The target is an LRAT domain-containing protein from Bacillaceae.

Target sequence: MSHSTTNSIKTYPQTNELITPGDILYSSKGWSTFLVGHVGIVGPDLSIHHSHPSGGYSDSLPGYLSRHKFGGDIIVFRPKIGASQAAEWAVKNIGAVNKYIFHLHLDNIALNYCSKFIWQAFWFSQSVDITSRNLSHRSKNWVYPMNIKSSWNLEVVTTINL

Starting binder sequence: GRKKMDMKAFFDALGKGTQAISDAKSDEEYERAAEEAFEDLMEEMGYEDMSDEDIEFYRKDFREFVDELRQQ

Computed backbone of the complex, before any changes:
Amino acid sequence: MSHSTTNSIKTYPQTNELITPGDILYSSKGWSTFLVGHVGIVGPDLSIHHSHPSGGYSDSLPGYLSRHKFGGDIIVFRPKIGASQAAEWAVKNIGAVNKYIFHLHLDNIALNYCSKFIWQAFWFSQSVDITSRNLSHRSKNWVYPMNIKSSWNLEVVTTINL
Amino acid sequence: GRKKMDMKAFFDALGKGTQAISDAKSDEEYERAAEEAFEDLMEEMGYEDMSDEDIEFYRKDFREFVDELRQQ
């Protein structure tokens, strides 16, 4: 019998790393997001909250992985500060995401995209700009997925190979 | 070497394109918005040195992306 992950997953597939609120799941591809890549955040109930072209989702980890269309790796990052607060914000606000649109106003939750939503989780929960670009809710600017990947606040925990 | 992608210009094009797709009221307007967005994005990607196979891959990937946007 090959190794398998249970439906009540407490660890990332084929690892001993616990799934932890505030973890950030990053892929440079593997999603239908046209080279933008994708990011999601683990909530308090261990579901993954993300703004995706087809909707604002709260997926189980298996559900999140099943949307990973083009293969490749998912890198799991863990915040050095604010993980729980960002996770709490994300679960409370994912339902306010209305449309996937690259919209410059960083305070607008309804018009969102994957990396902006993650930035908002840290900004609105504790006024932390995880990009180090001097961004605030009053900024009219882009949050790039690469800004998340290279954030000062994030450390690699594991990689999920699909 | 080839022009490297300018992330700000690329995201500006995404913003323009996704807004135009959101504003489209007919299939004809949608198709025009999608084609213009693809052309703008490919220009920012520096398509001049891409193979035909790469261009076709990006076209299909982009179409799936904007079709998902339309259904939201």
């Amino acid at each position: 019998m090959s190794h398998s992950t249970t439906n009540s997953i407490k660890t990332y597939p084929q690892t001993n790393e616990l799934i932890t609120p505030g973890d950030i799941l990053y892929s440079s591809k593997g999603w239908s997001t046209f080279l933008v890549g994708h990011v999601g955040i683990v909530g308090p109930d261990l579901s993954i909250h993300h703004s995706h072209p087809s909707g604002g989702y709260s997926d189980s980890l298996p559900g999140y992985l099943s949307r990973h269309k083009f293969g490749g790796d998912i890198i799991v990052f863990r915040p050095k500060i604010g993980a729980s607060q960002a996770a709490e914000w994300a679960v409370k606000n994912i339902g306010a995401v209305n449309k996937y649109i690259f919209h410059l106003h960083l305070d607008n939750i309804a018009l969102n995209y994957c990396s902006k939503f993650i930035w908002q989780a840290f900004w609105f929960s504790q006024s932390v700009d995880i990009t180090s670009r001097n961004l605030s809710h009053r900024s009219k600017n882009w949050v790039y997925p690469m800004n998340i990947k290279s954030s000062w606040n994030l450390e690699v925990v594991t990689t999920i190979n699909l | 070497g080839r022009k490297k992608m300018d992330m700000k210009a690329f995201f500006d094009a995404l913003g323009k394109g996704t807004q135009a797709i959101s504003d489209a009221k007919s299939d004809e307007e949608y198709e025009r918005a999608a084609e213009e967005a693809f052309e703008d994005l490919m220009e920012e990607m520096g398509y001049e040195d891409m193979s035909d196979e790469d261009i076709e891959f990006y076209r299909k990937d982009f179409r799936e992306f904007v079709d998902e946007l339309r259904q939201q």

Every structure and binding effect described here is computed, not measured.

## Candidate 1

Q: Is predicted binding to the target lower or higher after the binder edits Ser22Asn/Leu69His?

A: Much lower. In the parent sequence, Ser22 in helix 1 hydrogen-bonds to the target's Lys99, and Leu69 in helix 3 rests against its Pro53 and Tyr100. The candidate has no reliable docked structure. Polar histidine may suit those rings poorly, though either edit could be responsible.

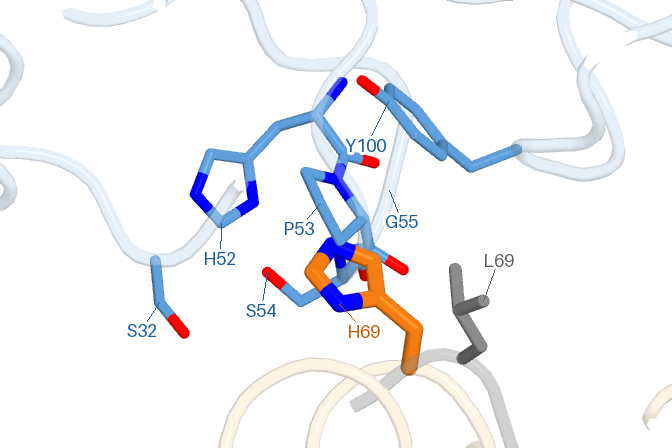
Leu69His overlaid on the parent's pose near Pro53 and Tyr100, with the old side chain gray, the new one orange and target residues blue. Each close-up shows one of several predicted models, with close polar atoms joined by dashes; the text follows the consensus of the predictions, so the two can differ.

## Candidate 2

Q: Is predicted binding enhanced by Asp61Lys/Gln71Lys?

A: Yes, enhanced. In helix 3, Asp61 lies against the target's Phe34 and Phe70, whereas Lys61 meets its Trp31, as the binder's Phe57 and Tyr58 now do too. Position 71 makes no lasting contact either way. The packing around the tryptophan may outweigh the loss of Glu64's salt bridge to target Lys69. Both edits enter the parent sequence.

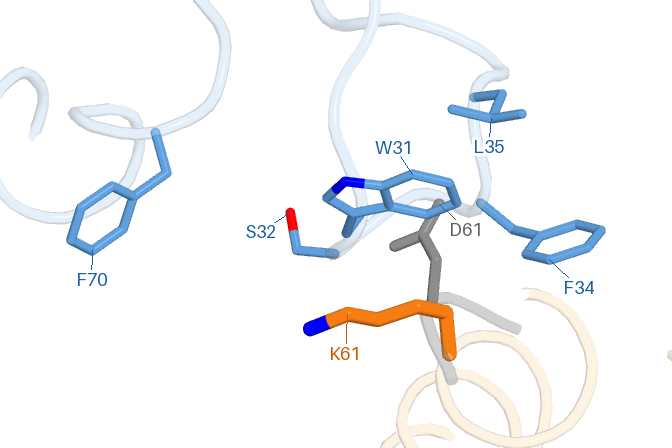
Asp61Lys with the target's Trp31, Phe34 and Phe70.

## Candidate 3

Q: Phe11Leu/Asp12Tyr would impair predicted recognition of the target. True?

A: True, severely. Phe11 in helix 1 sits among the target's Phe102, Trp142 and Tyr144, and Asp12 hydrogen-bonds to that tryptophan. Removing both an aromatic ring and a carboxylate plausibly undoes this patch, and no dependable pose emerges.

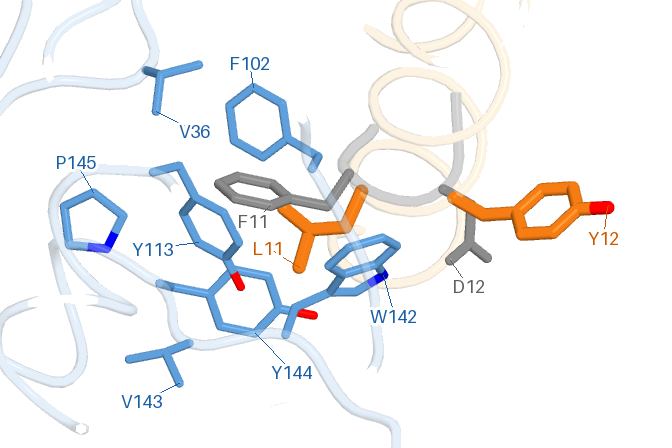
Phe11Leu/Asp12Tyr overlaid on the parent's pose beside the target's Phe102, Trp142 and Tyr144.

## Candidate 4

Q: Is modelled binding impaired by Phe10Met/Leu69Met?

A: Yes, greatly. Phe10 in helix 1 contacts the target's Phe34, and Leu69 its Pro53 and Tyr100. The candidate cannot be placed with confidence. Since methionine is also hydrophobic, shape probably matters at one or both sites.

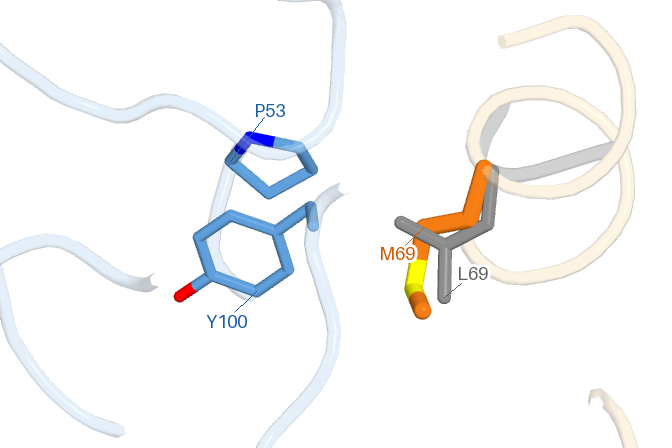
Leu69Met with the target's Pro53 and Tyr100.

## Candidate 5

Q: Is computed binding lower or higher after Gly15His/Phe65Leu?

A: Far lower. Gly15 in helix 1 only grazes the target's Phe102 and Trp142, while Phe65 in helix 3 nestles among its Thr33, Phe34, Pro53 and Tyr100. The new pose is uncertain. Histidine may crowd the first site, or leucine may underfill the second.

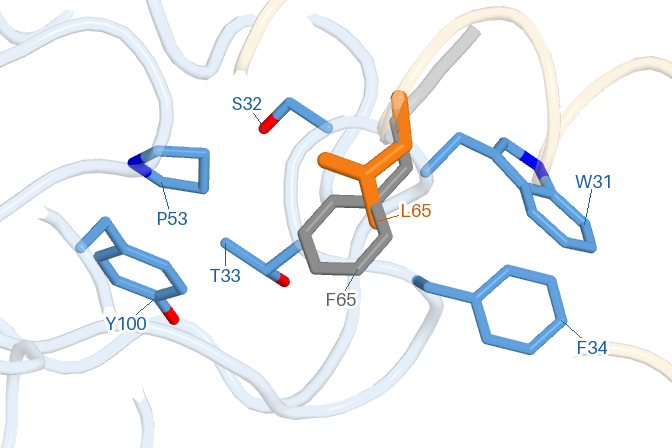
Phe65Leu overlaid on the parent's pose among the target's Thr33, Phe34, Pro53 and Tyr100.

## Candidate 6

Q: Does Lys61Arg/Phe65His enhance predicted binding?

A: No, it is sharply diminished, with no trustworthy pose. Arginine keeps the charge of Lys61, which lies on the target's Trp31. Histidine puts a smaller, polar ring into Phe65's largely hydrophobic site, making it the likelier, though unproven, cause.

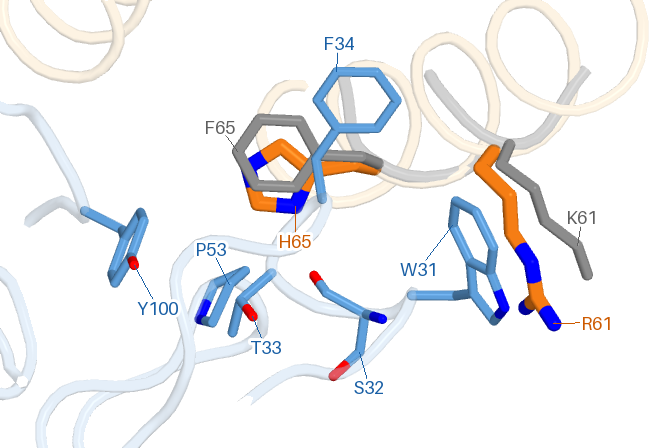
Lys61Arg/Phe65His overlaid on the parent's pose near the target's Trp31, Phe34 and Tyr100.

## Candidate 7

Q: Phe11Tyr/Phe57Lys would impair modelled recognition. True?

A: Not true; it improves. Tyr11 keeps phenylalanine's contacts with the target's Phe102, Trp142 and Tyr144 and also reaches its Tyr113. In helix 3, Lys57 gives up Phe57's contact with target Trp31, which therefore seems dispensable. The longer aromatic side chain may explain the gain, but neither edit is tested alone. Both join the parent sequence.

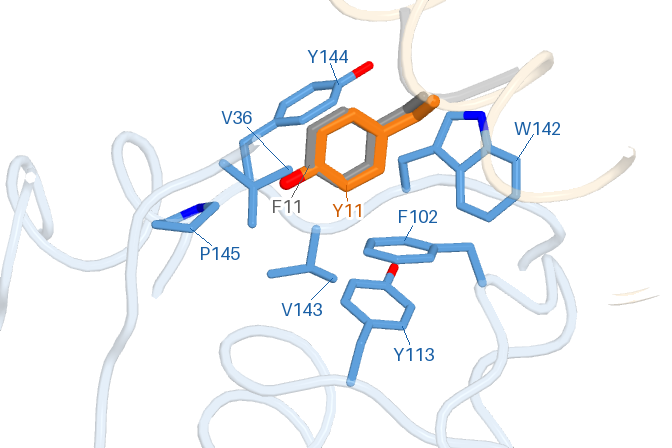
Phe11Tyr with the target's Phe102, Tyr113, Trp142 and Tyr144.

## Candidate 8

Q: Is predicted binding impaired by Lys61Glu/Glu64Ala?

A: No, it is preserved. Lys61 by now only brushes the target's Phe34, and Glu61 packs against it more fully. Position 64 in helix 3 has no stable contact before or after. With no net gain, the parent sequence stays.

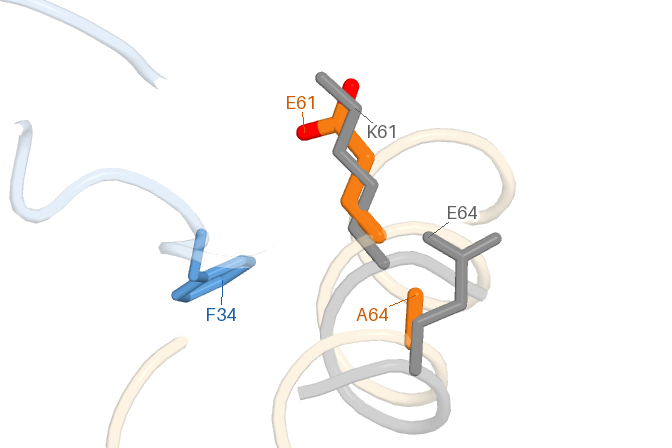
Lys61Glu/Glu64Ala with the target's Phe34.

## Candidate 9

Q: Is computed binding lower or higher after Ala9Leu/Glu43Lys?

A: Neither; it is essentially the same. These positions, in helices 1 and 2, have no persistent target contact with either side chain, which probably explains why added bulk and a reversed charge are tolerated. Neither edit is kept.

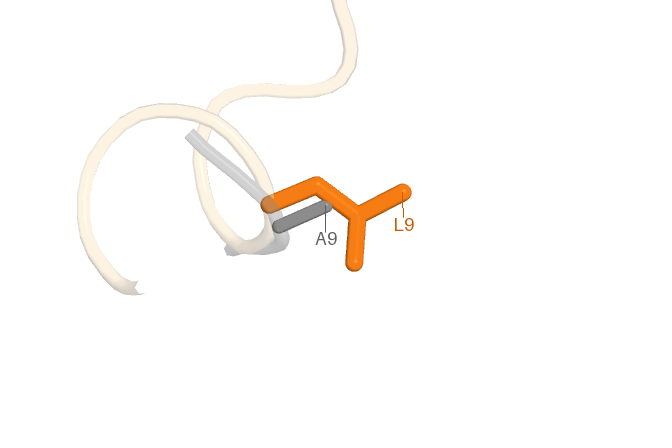
Ala9Leu, with no target residue close enough to draw.

## Candidate 10

Q: Is predicted binding enhanced by Lys8Glu/Phe62Arg?

A: No, it is greatly diminished, and the docking becomes unreliable. Lys8 in helix 1 hydrogen-bonds to the target's Tyr144 through its backbone, which glutamate could also do. Phe62 in helix 3 lies against target Phe34, so placing a charge in that hydrophobic contact is the stronger suspect.

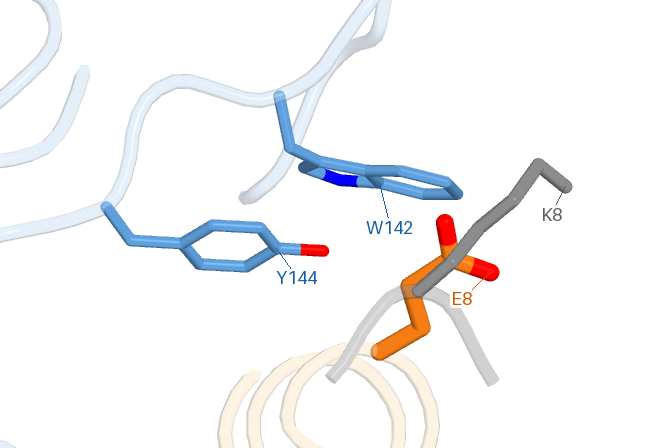
Lys8Glu with the target's Trp142 and Tyr144.

## Candidate 11

Q: Ser22Phe/Leu69Asn would impair predicted recognition. True?

A: True, badly, and no convincing pose remains. Phenylalanine cannot supply Ser22's side-chain hydrogen bond to the target's Lys99, and polar asparagine seems a poor substitute for leucine against its Pro53 and Tyr100.

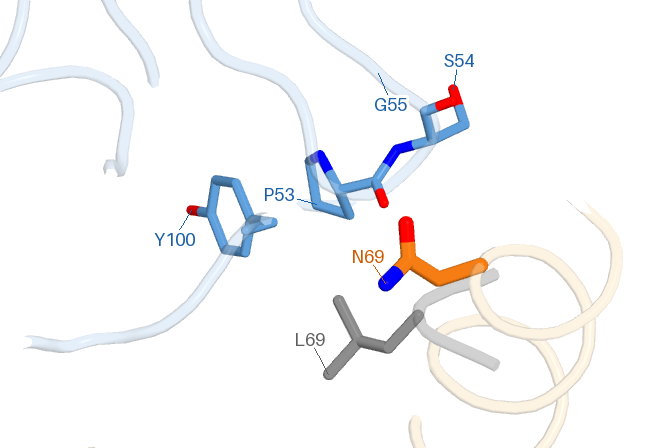
Leu69Asn overlaid on the parent's pose near the target's Pro53 and Tyr100.

## Candidate 12

Q: Is modelled binding impaired by Phe10Tyr/Gln72Leu?

A: Yes, impaired. Phe10 lightly touches the target's Leu35 and Val36, and Tyr10 hydrogen-bonds to the Leu35 backbone. The binder's Glu68 also gains a hydrogen bond to target Ser54. However, Gln72, at the binder's C-terminus, packs against target Lys99 and Tyr100 and hydrogen-bonds to the latter's backbone, while Leu72 merely skims Asn98 and Lys99. That loss may outweigh the gains.

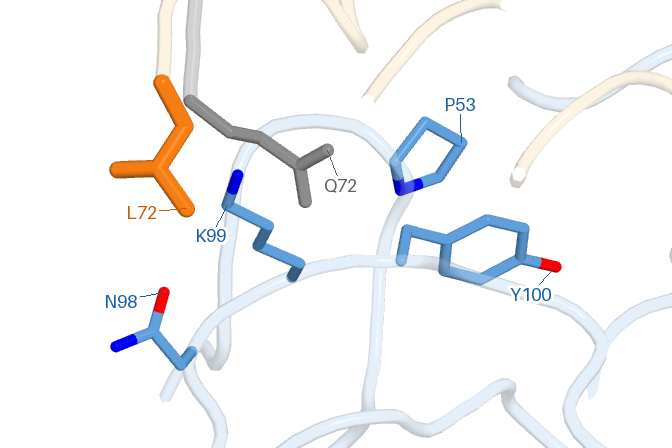
Gln72Leu with the target's Asn98, Lys99 and Tyr100.

## Candidate 13

Q: Is predicted binding lower or higher after Gln19Met/Leu69Phe?

A: Much lower. Gln19 in helix 1 grazes the target's Ile101, and Met19 grazes both that residue and His103. Phe69 still meets target Pro53 and Tyr100, but the binder's Gln72 picks up target Ser54 and loses its hydrogen bond to the Tyr100 backbone. The larger ring may displace the binder's end, though the contacts hardly explain so large a drop.

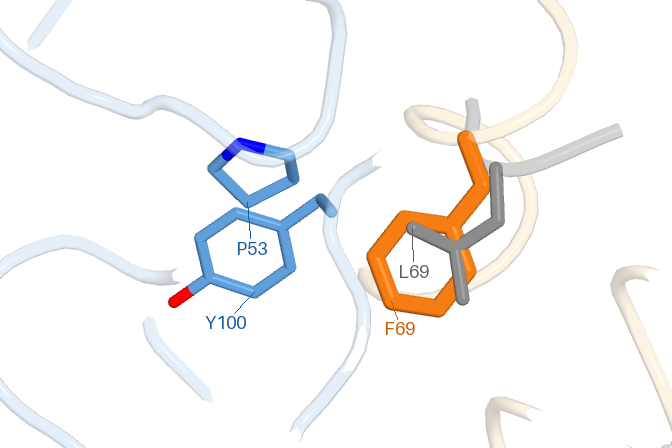
Leu69Phe with the target's Pro53 and Tyr100.

## Candidate 14

Q: Is computed binding enhanced by Tyr11Leu/Glu68Met?

A: No, it is strongly diminished. Tyr11 spans the target's Phe102, Tyr113, Trp142 and Tyr144, and Glu68 in helix 3 rests on its Pro53 and Ser54. As in candidate 3, leucine at 11 comes with an unresolved pose, suggesting that this site needs a ring.

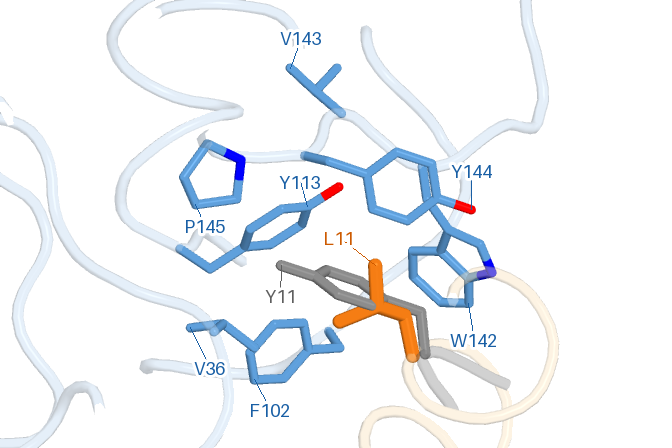
Tyr11Leu overlaid on the parent's pose among the target's Phe102, Tyr113, Trp142 and Tyr144.

## Candidate 15

Q: Phe10Gln/Tyr11Met would impair predicted recognition. True?

A: True, heavily, leaving no credible docking. Glutamine puts a polar group where Phe10 skirts the target's Leu35 and Val36. Methionine, though long and hydrophobic, lacks the flat face that Tyr11 offers the target's aromatic cluster. Either change could contribute.

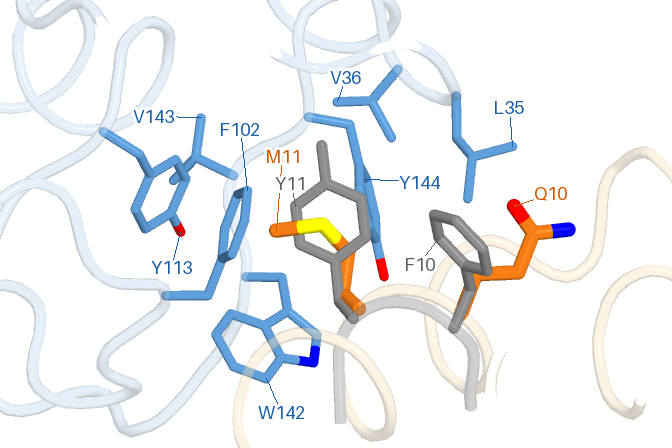
Phe10Gln/Tyr11Met with the target's Leu35, Val36, Phe102, Trp142 and Tyr144.

## Candidate 16

Q: Is predicted binding impaired by Lys61Glu/Arg63Gln?

A: Not at all; it is enhanced. Where Lys61 only brushes the target's Phe34, Glu61 lies against both Phe34 and Phe70. Position 63 in helix 3 stays out of steady contact. The binder's Glu64 now reaches target Phe70 and its Glu68 reaches His52, while Ser22 trades its hydrogen bond to target Lys99 for packing on Ile101.

Lys61Glu gives no gain in candidate 8, so the benefit may depend on keeping Glu64, on an indirect effect of Gln63, or on both. Both edits enter the parent sequence.

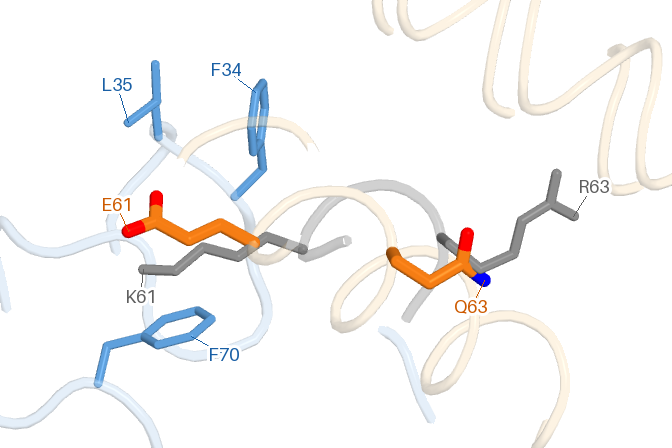
Lys61Glu/Arg63Gln with the target's Phe34, Leu35 and Phe70.

## Candidate 17

Q: Is modelled binding lower or higher after Lys4Pro/Ala9Leu?

A: Neither; it is about the same. Position 4, in the N-terminal loop, and position 9, in helix 1, make no sustained contact before or after, so the target probably senses little change. The parent sequence stays.

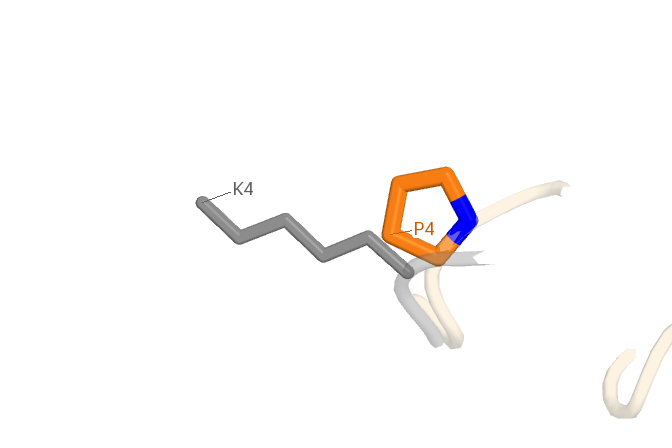
Lys4Pro, with no target residue near enough to draw.

## Candidate 18

Q: Is predicted binding enhanced by Phe10Leu/Gln72Arg?

A: No, diminished. Position 10 moves from the target's Phe34 to its Leu35, and the binder's Phe65 also loses Phe34. Arg72 keeps target Ser54 but leaves Lys99 and Tyr100, hydrogen-bonding to the backbone of Asn98 instead of Tyr100. Binder Tyr11 regains target Tyr113 and Ser22 regains its bond to Lys99, apparently without compensating.

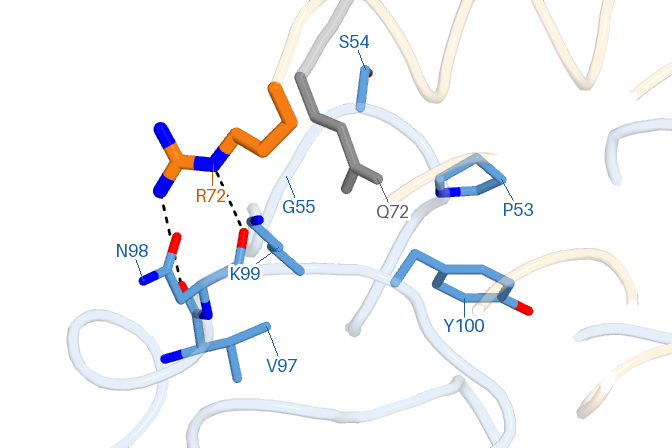
Gln72Arg with the target's Ser54, Asn98, Lys99 and Tyr100.

## Candidate 19

Q: Glu61Ala/Glu68Tyr would impair computed recognition. True?

A: True, it is impaired. Ala61 keeps the target's Phe34 but exchanges Phe70 for Trp31. Tyr68 still covers target Pro53 and Ser54, but lacks Glu68's contacts with Ser32 and His52, hydrogen bond to Ser54 and salt bridge to Lys69. The binder's Thr18, Met45 and Glu64 also lose packing, although Ser22 recovers its bond to target Lys99. Losing the carboxylate at 68 plausibly contributes.

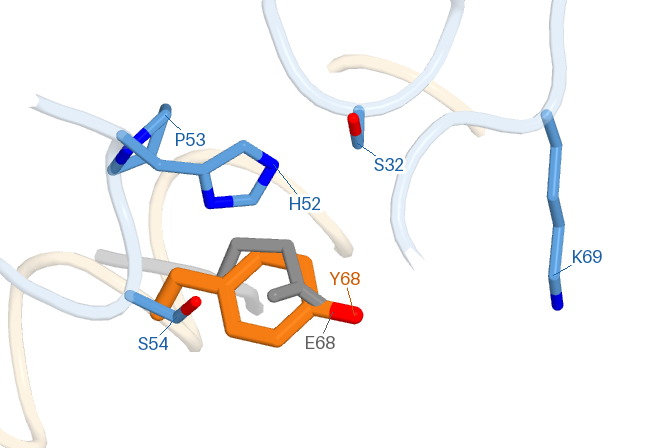
Glu68Tyr with the target's Ser32, His52, Pro53, Ser54 and Lys69.

## What the predictions favor

The best design is candidate 16, which carries Phe11Tyr/Phe57Lys/Asp61Glu/Arg63Gln/Gln71Lys relative to the start. It has a confidently modelled interface and is predicted to bind far better than the starting binder.

Final sequence: GRKKMDMKAFYDALGKGTQAISDAKSDEEYERAAEEAFEDLMEEMGYEDMSDEDIEKYRKEFQEFVDELRKQ

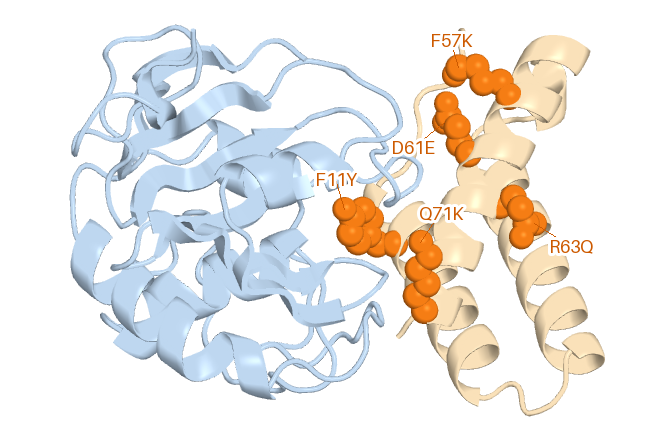
The final complex, with the target pale blue, the binder pale orange and the side chains that differ from the start as orange spheres.

Because every edit comes paired, preferences at single positions are inferences. The predictions favor an aromatic ring at binder position 11, tyrosine in the best design, against the target's Val36, Phe102, Trp142 and Tyr144. Nearby, binder Asp12 and Thr18 supply hydrogen bonds to target Trp142 and the Phe102 backbone.

The target's Phe34 is best surrounded by hydrophobic side chains: the binder's Phe10, Leu41, Met45, Tyr58, Phe62 and Phe65. Its Pro53 and Tyr100 favor phenylalanine at 65 and leucine at 69, and every candidate replacing either fares far worse.

Along the polar edge, the predictions favor glutamates at binder positions 61 and 64 beside target Phe70, Glu68 for target Ser54 and Lys69, and Gln72 for the Tyr100 backbone. Binder positions 4, 9 and 43 appear tolerant. The changes to avoid are removing the rings at 10, 11, 62 or 65, reshaping Leu69, and giving up the hydrogen bonds of Glu68 and Gln72.